Scientist: The target is RelE, the toxin of a bacterial addiction module: MNLTLIITPEFARAVKSLLKKYRLILNDLKTLEQELSTGEAKAVELGRNCYKTRLPNSSIPVGKSGGFRIIYFYKKDDKIYLLDIYSKTEMGNIRDARLIEILKSNHLE

The starting binder is a nanobody, numbered sequentially along its chain: DVQLVESGGGLVQPGGSLRLSCAASESIAKMPILAWYRQGPGEQRELVAVIFSSGSTYYADSVKGRFTISRDNAKNMVYLLMSNLRPEDTAVYYCNRGPYAPWGQGTQVTVSS

Predicted structure:
């Protein structure tokens, strides 16, 4: 099954912010694209058809914590919407209010 | 396998402009991230600009305000419009989906008086 990744404006904004600190993030996102499109990503359900997955951060030393967290929306079709990305060292968990705002802005649900 | 072929390079005077093109062998509409990189003489390849499928863009500080990345999904093209070119912009320019995807041949841009 070929799944298509849709980049939301919020996700793009988050990546642009992280690019300043993590120069290899585009490589990590390429890996994410492959894992999500093939159905190989391991994820935790957040409700509202949203999921959280972890992505290694190639810009930091191997074996260090501080990888990325990816929030995405998927509802039994051929599309995955990337909603947010953050580094664990900069933020703990996405707030429900922010998640709902991103979903409303992208007309998801 | 997607091929990305760069073109539009050449010799230009400082202060000049040039538009680079990147032709894809498949639809770019499903490619969420596309980028231009460059490699100057004796330099490592560096990120120049990124365009997301959302339309958002990112630019390296060295080119911000002078370069514009764009995409045309209907034509399967990515562009890099370069203005106010400087000798330091001399490099082979590459279009790619990320640093570990296969690289094309690139297109040479030379800025010299």
């Amino acid at each position: 099954m070929n799944l298509t990744l849709i980049i939301t404006p919020e996700f793009a904004r988050a990546v642009k912010s992280l690019l300043k600190k993590y120069r290899l993030i585009l490589n990590d996102l390429k890996t994410l694209e492959q894992e999500l499109s093939t159905g190989e990503a391991k994820a935790v359900e957040l409700g509202r058809n949203c999921y959280k997955t972890r992505l290694p951060n190639s810009s930091i030393p191997v074996g260090k914590s501080g990888g990325f967290r990816i929030i995405y929306f998927y509802k039994k079709d051929d599309k995955i919407y990337l909603l947010d990305i953050y580094s664990k060292t900069e933020m703990g968990n996405i707030r429900d209010a922010r998640l709902i705002e991103i979903l409303k802005s992208n007309h998801l649900e | 396998d997607v091929q990305l072929v760069e073109s539009g390079g050449g010799l230009v005077q400082p202060g000049g402009s040039l538009r680079l093109s990147c032709a894809a062998s498949e639809s770019i509409a499903k490619m969420p991230i596309l980028a231009w990189y460059r490699q100057g003489p004796g330099e490592q390849r560096e990120l120049v600009a990124v365009i997301f499928s959302s339309g958002s863009t990112y630019y390296a500080d060295s080119v911000k305000g002078r370069f514009t990345i764009s995409r045309d999904n209907a034509k399967n093209m990515v562009y890099l419009l370069m203005s106010n070119l400087r000798p330091e912009d001399t490099a082979v320019y590459y279009c790619n989906r990320g640093p570990y995807a296969p690289w094309g041949q690139g297109t040479q841009v030379t800025v010299s008086s």

Where do they meet?

Colleague: On a surface combining the target's strand residues, including I7, with helical ones such as A12, V15, K16, L19, L26, N27 and E33. Exposed hydrocarbon side chains lie among polar and charged ones, and all three nanobody CDR loops reach them. Every structure and outcome here is a prediction, with nothing measured.

Scientist: What does F52Y do in CDR2?

Colleague: The modelled interaction gets much weaker. F52 rests against the target's I7, A12, V15 and K16, and tyrosine leaves no reliable pose. Its added hydroxyl may be hard to accommodate in that largely nonpolar patch.

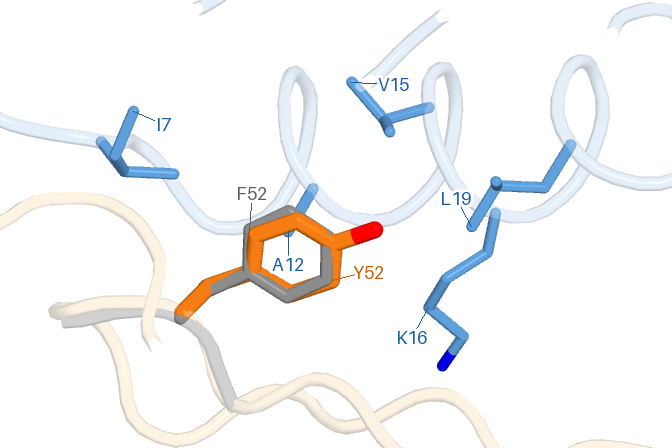
F52Y overlaid on the parent's pose near target I7, A12, V15 and K16, with the old side chain gray, the new orange and the target blue. Throughout, dashed lines are the polar contacts of just the one model drawn; a bond that most other predictions lack is treated as absent in the text.

Scientist: And S56F, in the same loop?

Colleague: It is predicted to diminish binding sharply. The serine only grazes target A12 and K16, and the variant has no dependable placement. Perhaps there is too little room for a ring.

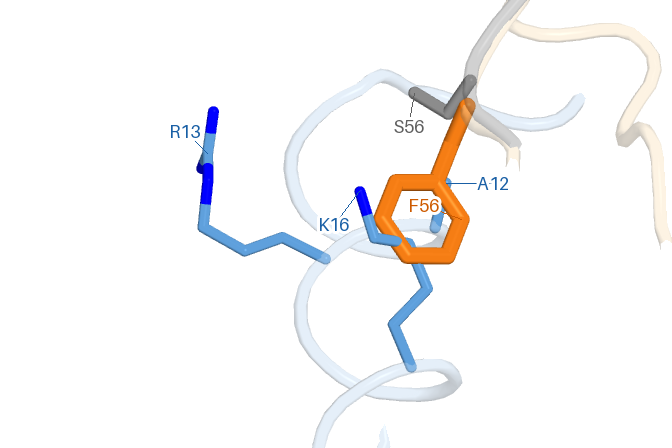
S56F on the parent's pose, beside target A12, R13 and K16.

Scientist: What about I33Y/S53R/Y58F/R97V, across all three loops?

Colleague: The modelled interface deteriorates badly, with no convincing pose. In the parent, I33 contacts target L26 and L29, S53 skims I7, Y58 lies against K16 and L19, and R97 forms a salt bridge with E33. Valine cannot supply that charge, but any of these replacements could be responsible.

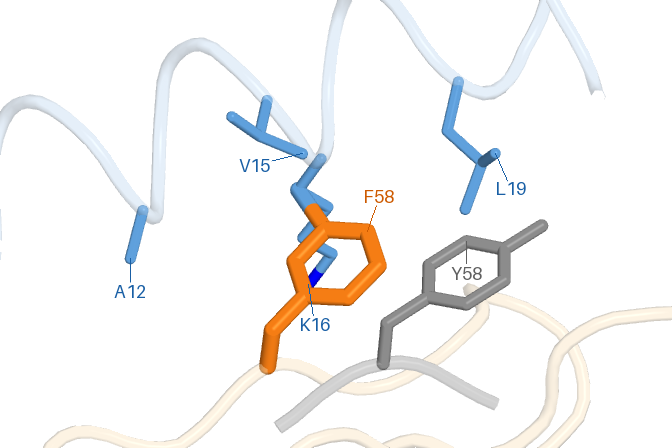
Y58F near target A12, V15, K16 and L19.

Scientist: How does V50I/Y58R/P99S/A101Q fare?

Colleague: It is predicted to destabilize the complex severely, leaving the pose uncertain. Binder V50 and A101 hardly reach target L26 and K30, respectively, while P99 rests on L26 and N27. Arginine at 58 would bring positive charge near target K16, one possible liability among several.

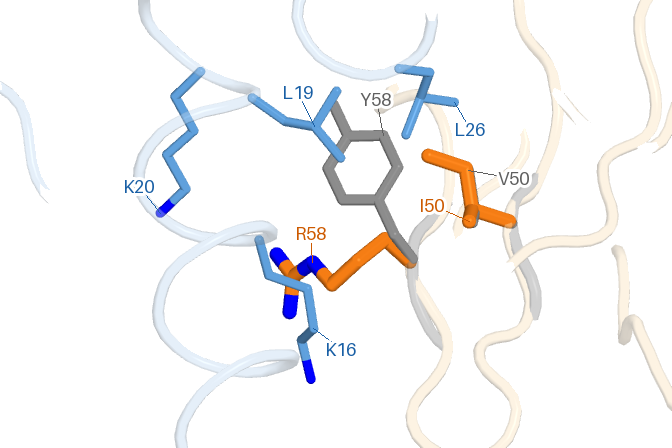
Y58R and V50I on the parent's pose, with target K16, L19, K20 and L26.

Scientist: Next, K30S/F52L/Y58H/Y100F?

Colleague: The modelled interaction weakens greatly, and no pose is trustworthy. The replacements shorten the binder's K30, which touches target T4, alter both CDR2 rings, and remove the hydroxyl from Y100, which lies against target N27. Their effects cannot be separated.

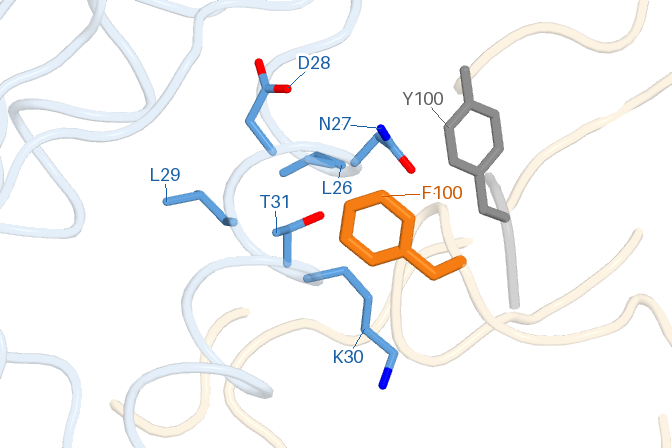
Y100F on the parent's pose, near target L26, N27 and K30.

Scientist: What happens with S54A in CDR2?

Colleague: Predicted binding drops steeply. S54 sits against target I7, and removing just its hydroxyl leaves the nanobody without a reliable placement. A polar group may matter here, although the contact with isoleucine does not explain why.

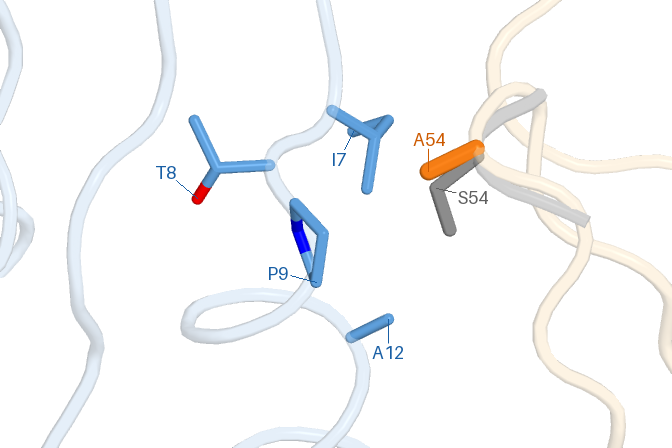
S54A on the parent's pose, beside target I7, T8, P9 and A12.

Scientist: And P32A/S56N/R97K/Y100W?

Colleague: The modelled interface is far worse, with no credible pose. Alanine offers less surface than P32 presents to target I7 and E33, and lysine keeps R97's charge but changes its geometry. Positions 56 and 100 grow as well, so the cause stays open.

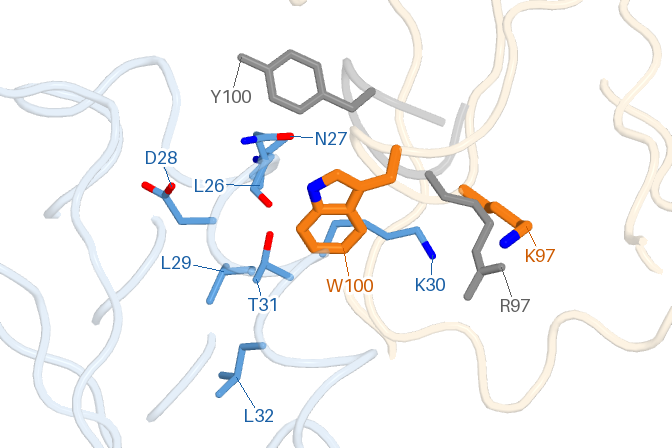
Y100W and R97K on the parent's pose, near target L26, N27, L29 and K30.

Scientist: What does Y100N do in CDR3?

Colleague: The modelled interaction is about as strong as before. Asparagine keeps the contact with target N27 and adds a hydrogen bond through its own backbone. The ring seems dispensable, and the starting design remains the parent.

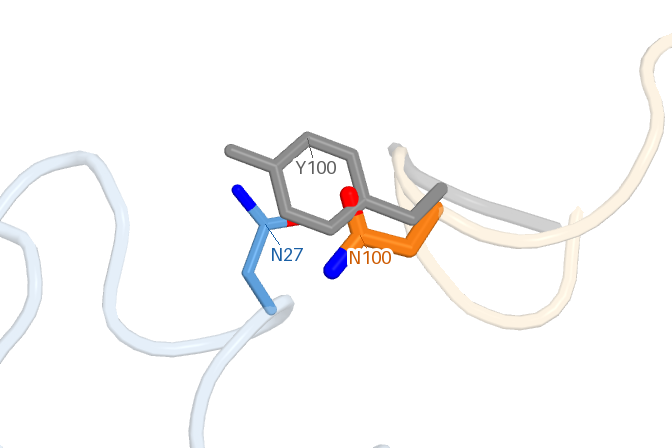
Y100N beside target N27.

Scientist: How about S54N?

Colleague: It is predicted to boost binding greatly, and becomes the parent. Asparagine still lies against target I7, while over in CDR3, P99 and Y100 gain contact with target L24. Given the alanine result, I infer that a compact polar side chain helps seat the nanobody, though the local contacts show no clear mechanism.

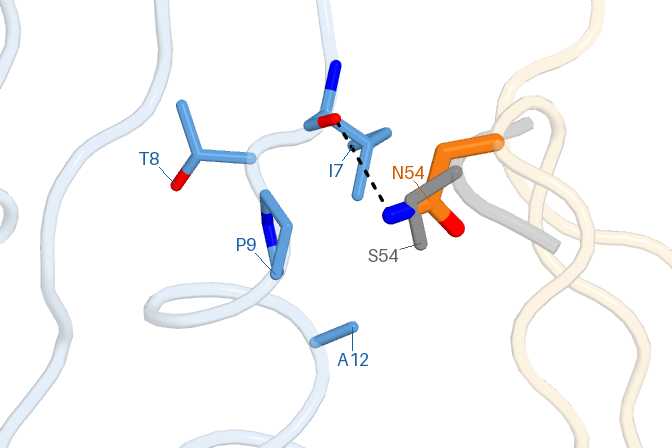
S54N beside target I7, T8, P9 and A12.

Scientist: What does Y100N do on this parent?

Colleague: Predicted binding hardly moves. Position 100 loses steady contact with target L24 and N27, and P99 also leaves L24. Those L24 contacts alone are therefore unlikely to explain the previous gain. The parent stands.

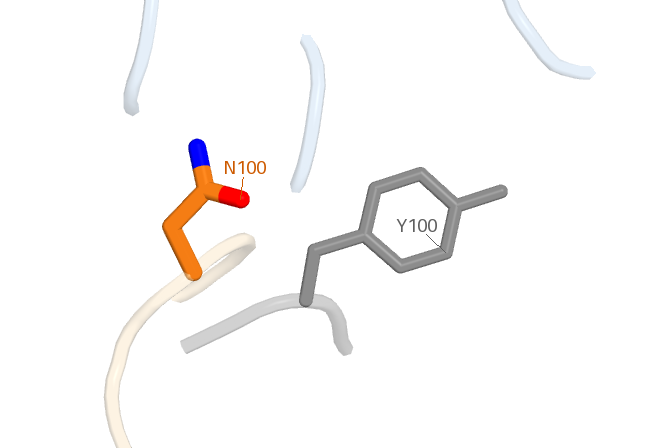
Y100N with the earlier binder laid onto the new pose, and no target residue near enough to draw.

Scientist: And Y100D?

Colleague: The modelled interface is no better or worse. Aspartate gives up target L24 but stays against N27, hydrogen bonding to it through the binder's backbone. The negative charge brings no evident benefit and is not kept.

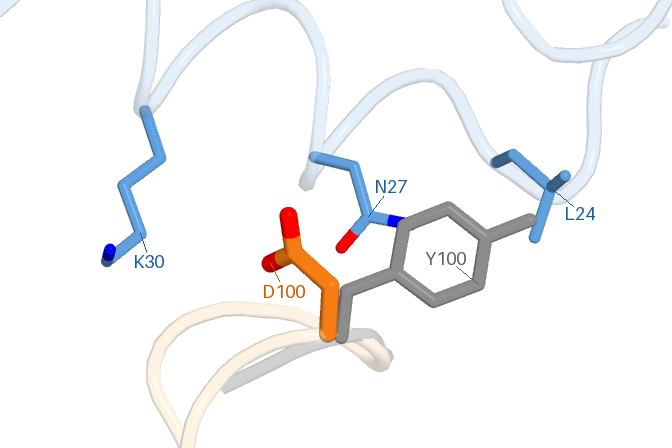
Y100D near target L24, N27 and K30.

Scientist: What about its neighbor, with P99G?

Colleague: The predicted stability of the complex is essentially unchanged, so proline stays. Glycine merely brushes target N27, and both it and Y100 lose L24. Meanwhile, binder G98 gains a backbone-to-backbone hydrogen bond with N27, which may offset the lost packing.

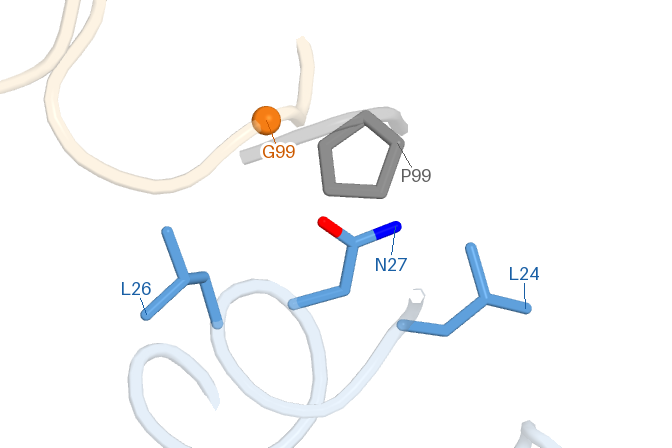
P99G near target L24, L26 and N27.

Scientist: What comes of P32L in CDR1?

Colleague: The modelled interaction gets stronger, and this becomes the parent. Leucine retains proline's contacts with target I7 and E33, reaches L5 and L82, and hydrogen bonds to E33 through its backbone, although binder I33 loses target L29. Leucine plausibly covers more of the hydrophobic strand surface, and it has a backbone NH, which proline lacks.

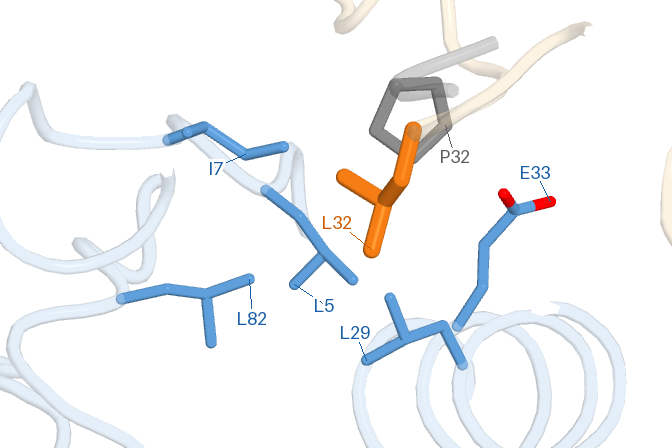
P32L among target L5, I7, L29, E33 and L82.

Scientist: How does Y100N behave alongside that leucine?

Colleague: It leaves predicted binding about level. Asparagine drops target L24 and keeps N27, adding a backbone hydrogen bond. Binder R97 also no longer sits close to the like-charged target K30, without any net gain. Tyrosine stays.

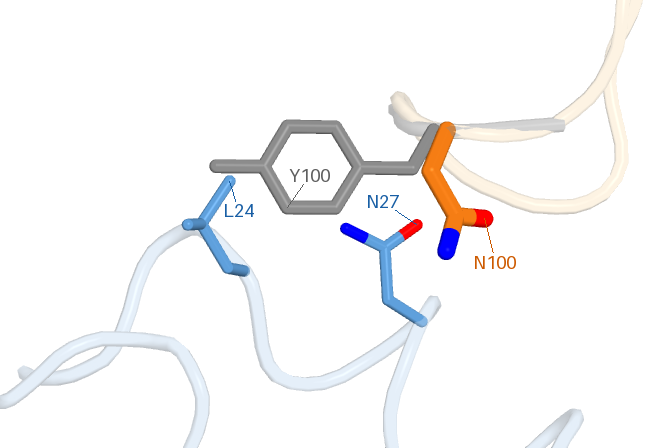
Y100N near target L24 and N27.

Scientist: What about I33A/F52L/G98A/P99Q?

Colleague: The modelled interface improves, giving a new parent. A98 settles against target L26 and N27, which glycine only skimmed. Q99 keeps L24, hydrogen bonds to the backbone of target R23, and bonds to N27 through its own backbone. Y100 also gains a backbone bond to N27, but leaves L24.

Elsewhere, contact shrinks. A33 only grazes target L26 and L29, L52 holds A12 and V15 but releases I7 and K16, and N54 loses a hydrogen bond that the previous parent makes to I7's backbone. The closer CDR3 fit may outweigh these losses, but no replacement can take sole credit. F52L also appears in round five's unfavorable combination, so its context seems to matter.

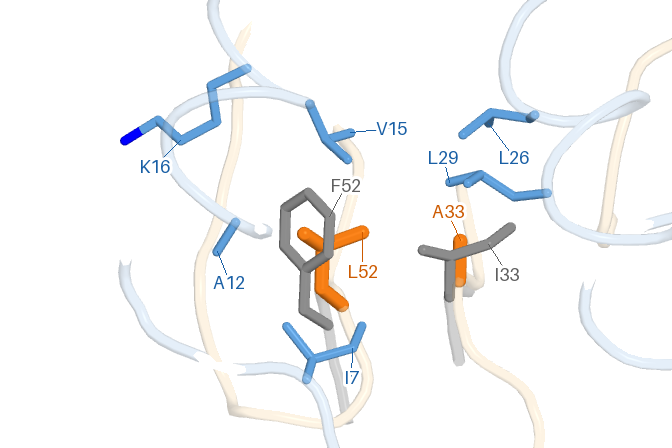
F52L and I33A near target I7, A12, V15, K16, L26 and L29.

Scientist: And Y100M?

Colleague: The modelled interaction holds roughly steady, and the parent is retained. Methionine preserves both the packing and the backbone hydrogen bond with target N27, while Q99 loses its bond to R23. A bond made by the main chain can survive very different side chains.

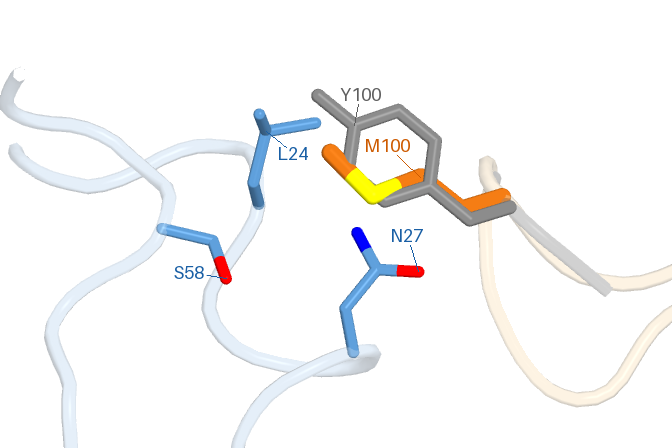
Y100M near target L24, N27 and S58.

Scientist: How does V50L/N54K/R97N/Y100L turn out?

Colleague: It is predicted to destabilize the complex heavily, and no dependable pose emerges. It enlarges V50 against target L26, puts a long, charged side chain beside I7, removes the charge that pairs with E33, and replaces the ring by N27. Since position 100 tolerates several single replacements, I suspect the others more, but none is isolated.

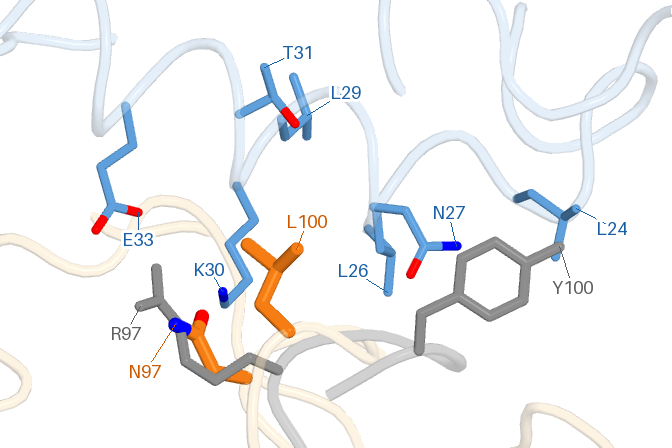
Y100L and R97N on the parent's pose, near target L24, N27, K30 and E33.

Scientist: What does S53Y do in CDR2?

Colleague: The modelled interface deteriorates sharply. Serine scarcely reaches target I7, whereas tyrosine lies against both I6 and I7. The contacts do not explain the decline, but they show that touching more of the target need not help.

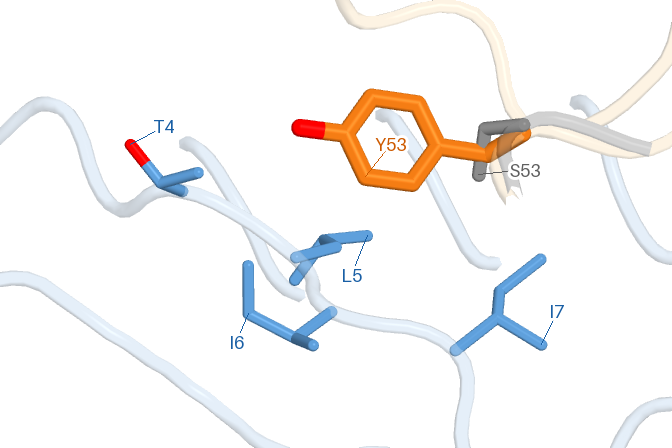
S53Y beside target T4, L5, I6 and I7.

Scientist: Which design comes out best overall?

Colleague: The one from round fifteen, carrying P32L/I33A/F52L/S54N/G98A/P99Q. It has a confidently modelled interface and is predicted to bind far better than the start: DVQLVESGGGLVQPGGSLRLSCAASESIAKMLALAWYRQGPGEQRELVAVILSNGSTYYADSVKGRFTISRDNAKNMVYLLMSNLRPEDTAVYYCNRAQYAPWGQGTQVTVSS

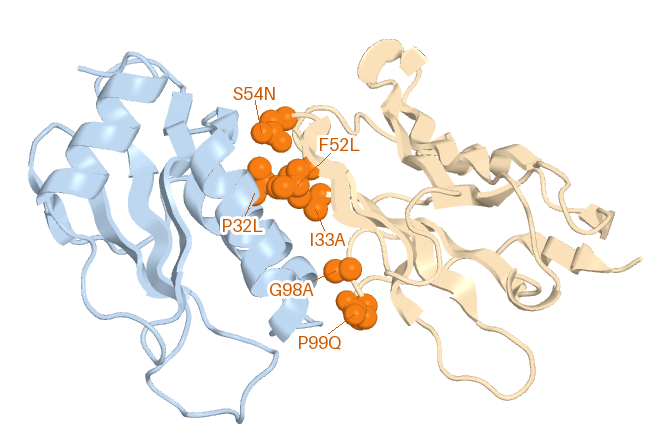
The final complex, with the target pale blue, the binder pale orange and the replaced side chains as orange spheres.

Scientist: So what does this target want from a binder?

Colleague: The predictions favor leucine at binder position 32, covering target L5, I7 and L82, and asparagine at 54, beside I7. Those replacements have the clearest individual support. Nonpolar contact continues through binder L52 on A12 and V15, V50 on L26, and L47 and Y58 on L19.

In CDR3, they favor A98 and Q99, as part of a combination, fitting along the target's R23 to N27 stretch. Salt bridges join binder R97 to target E33 and binder D1 to target K30. R97 and Y58 are prudent to keep, though neither is ever replaced alone. Position 100 is permissive, accepting asparagine, aspartate or methionine without gain.

The predictions argue against tyrosine at 52, large rings at 53 or 56, and alanine at 54. They favor CDR2 side chains that fit the existing space, with a compact polar one at 54.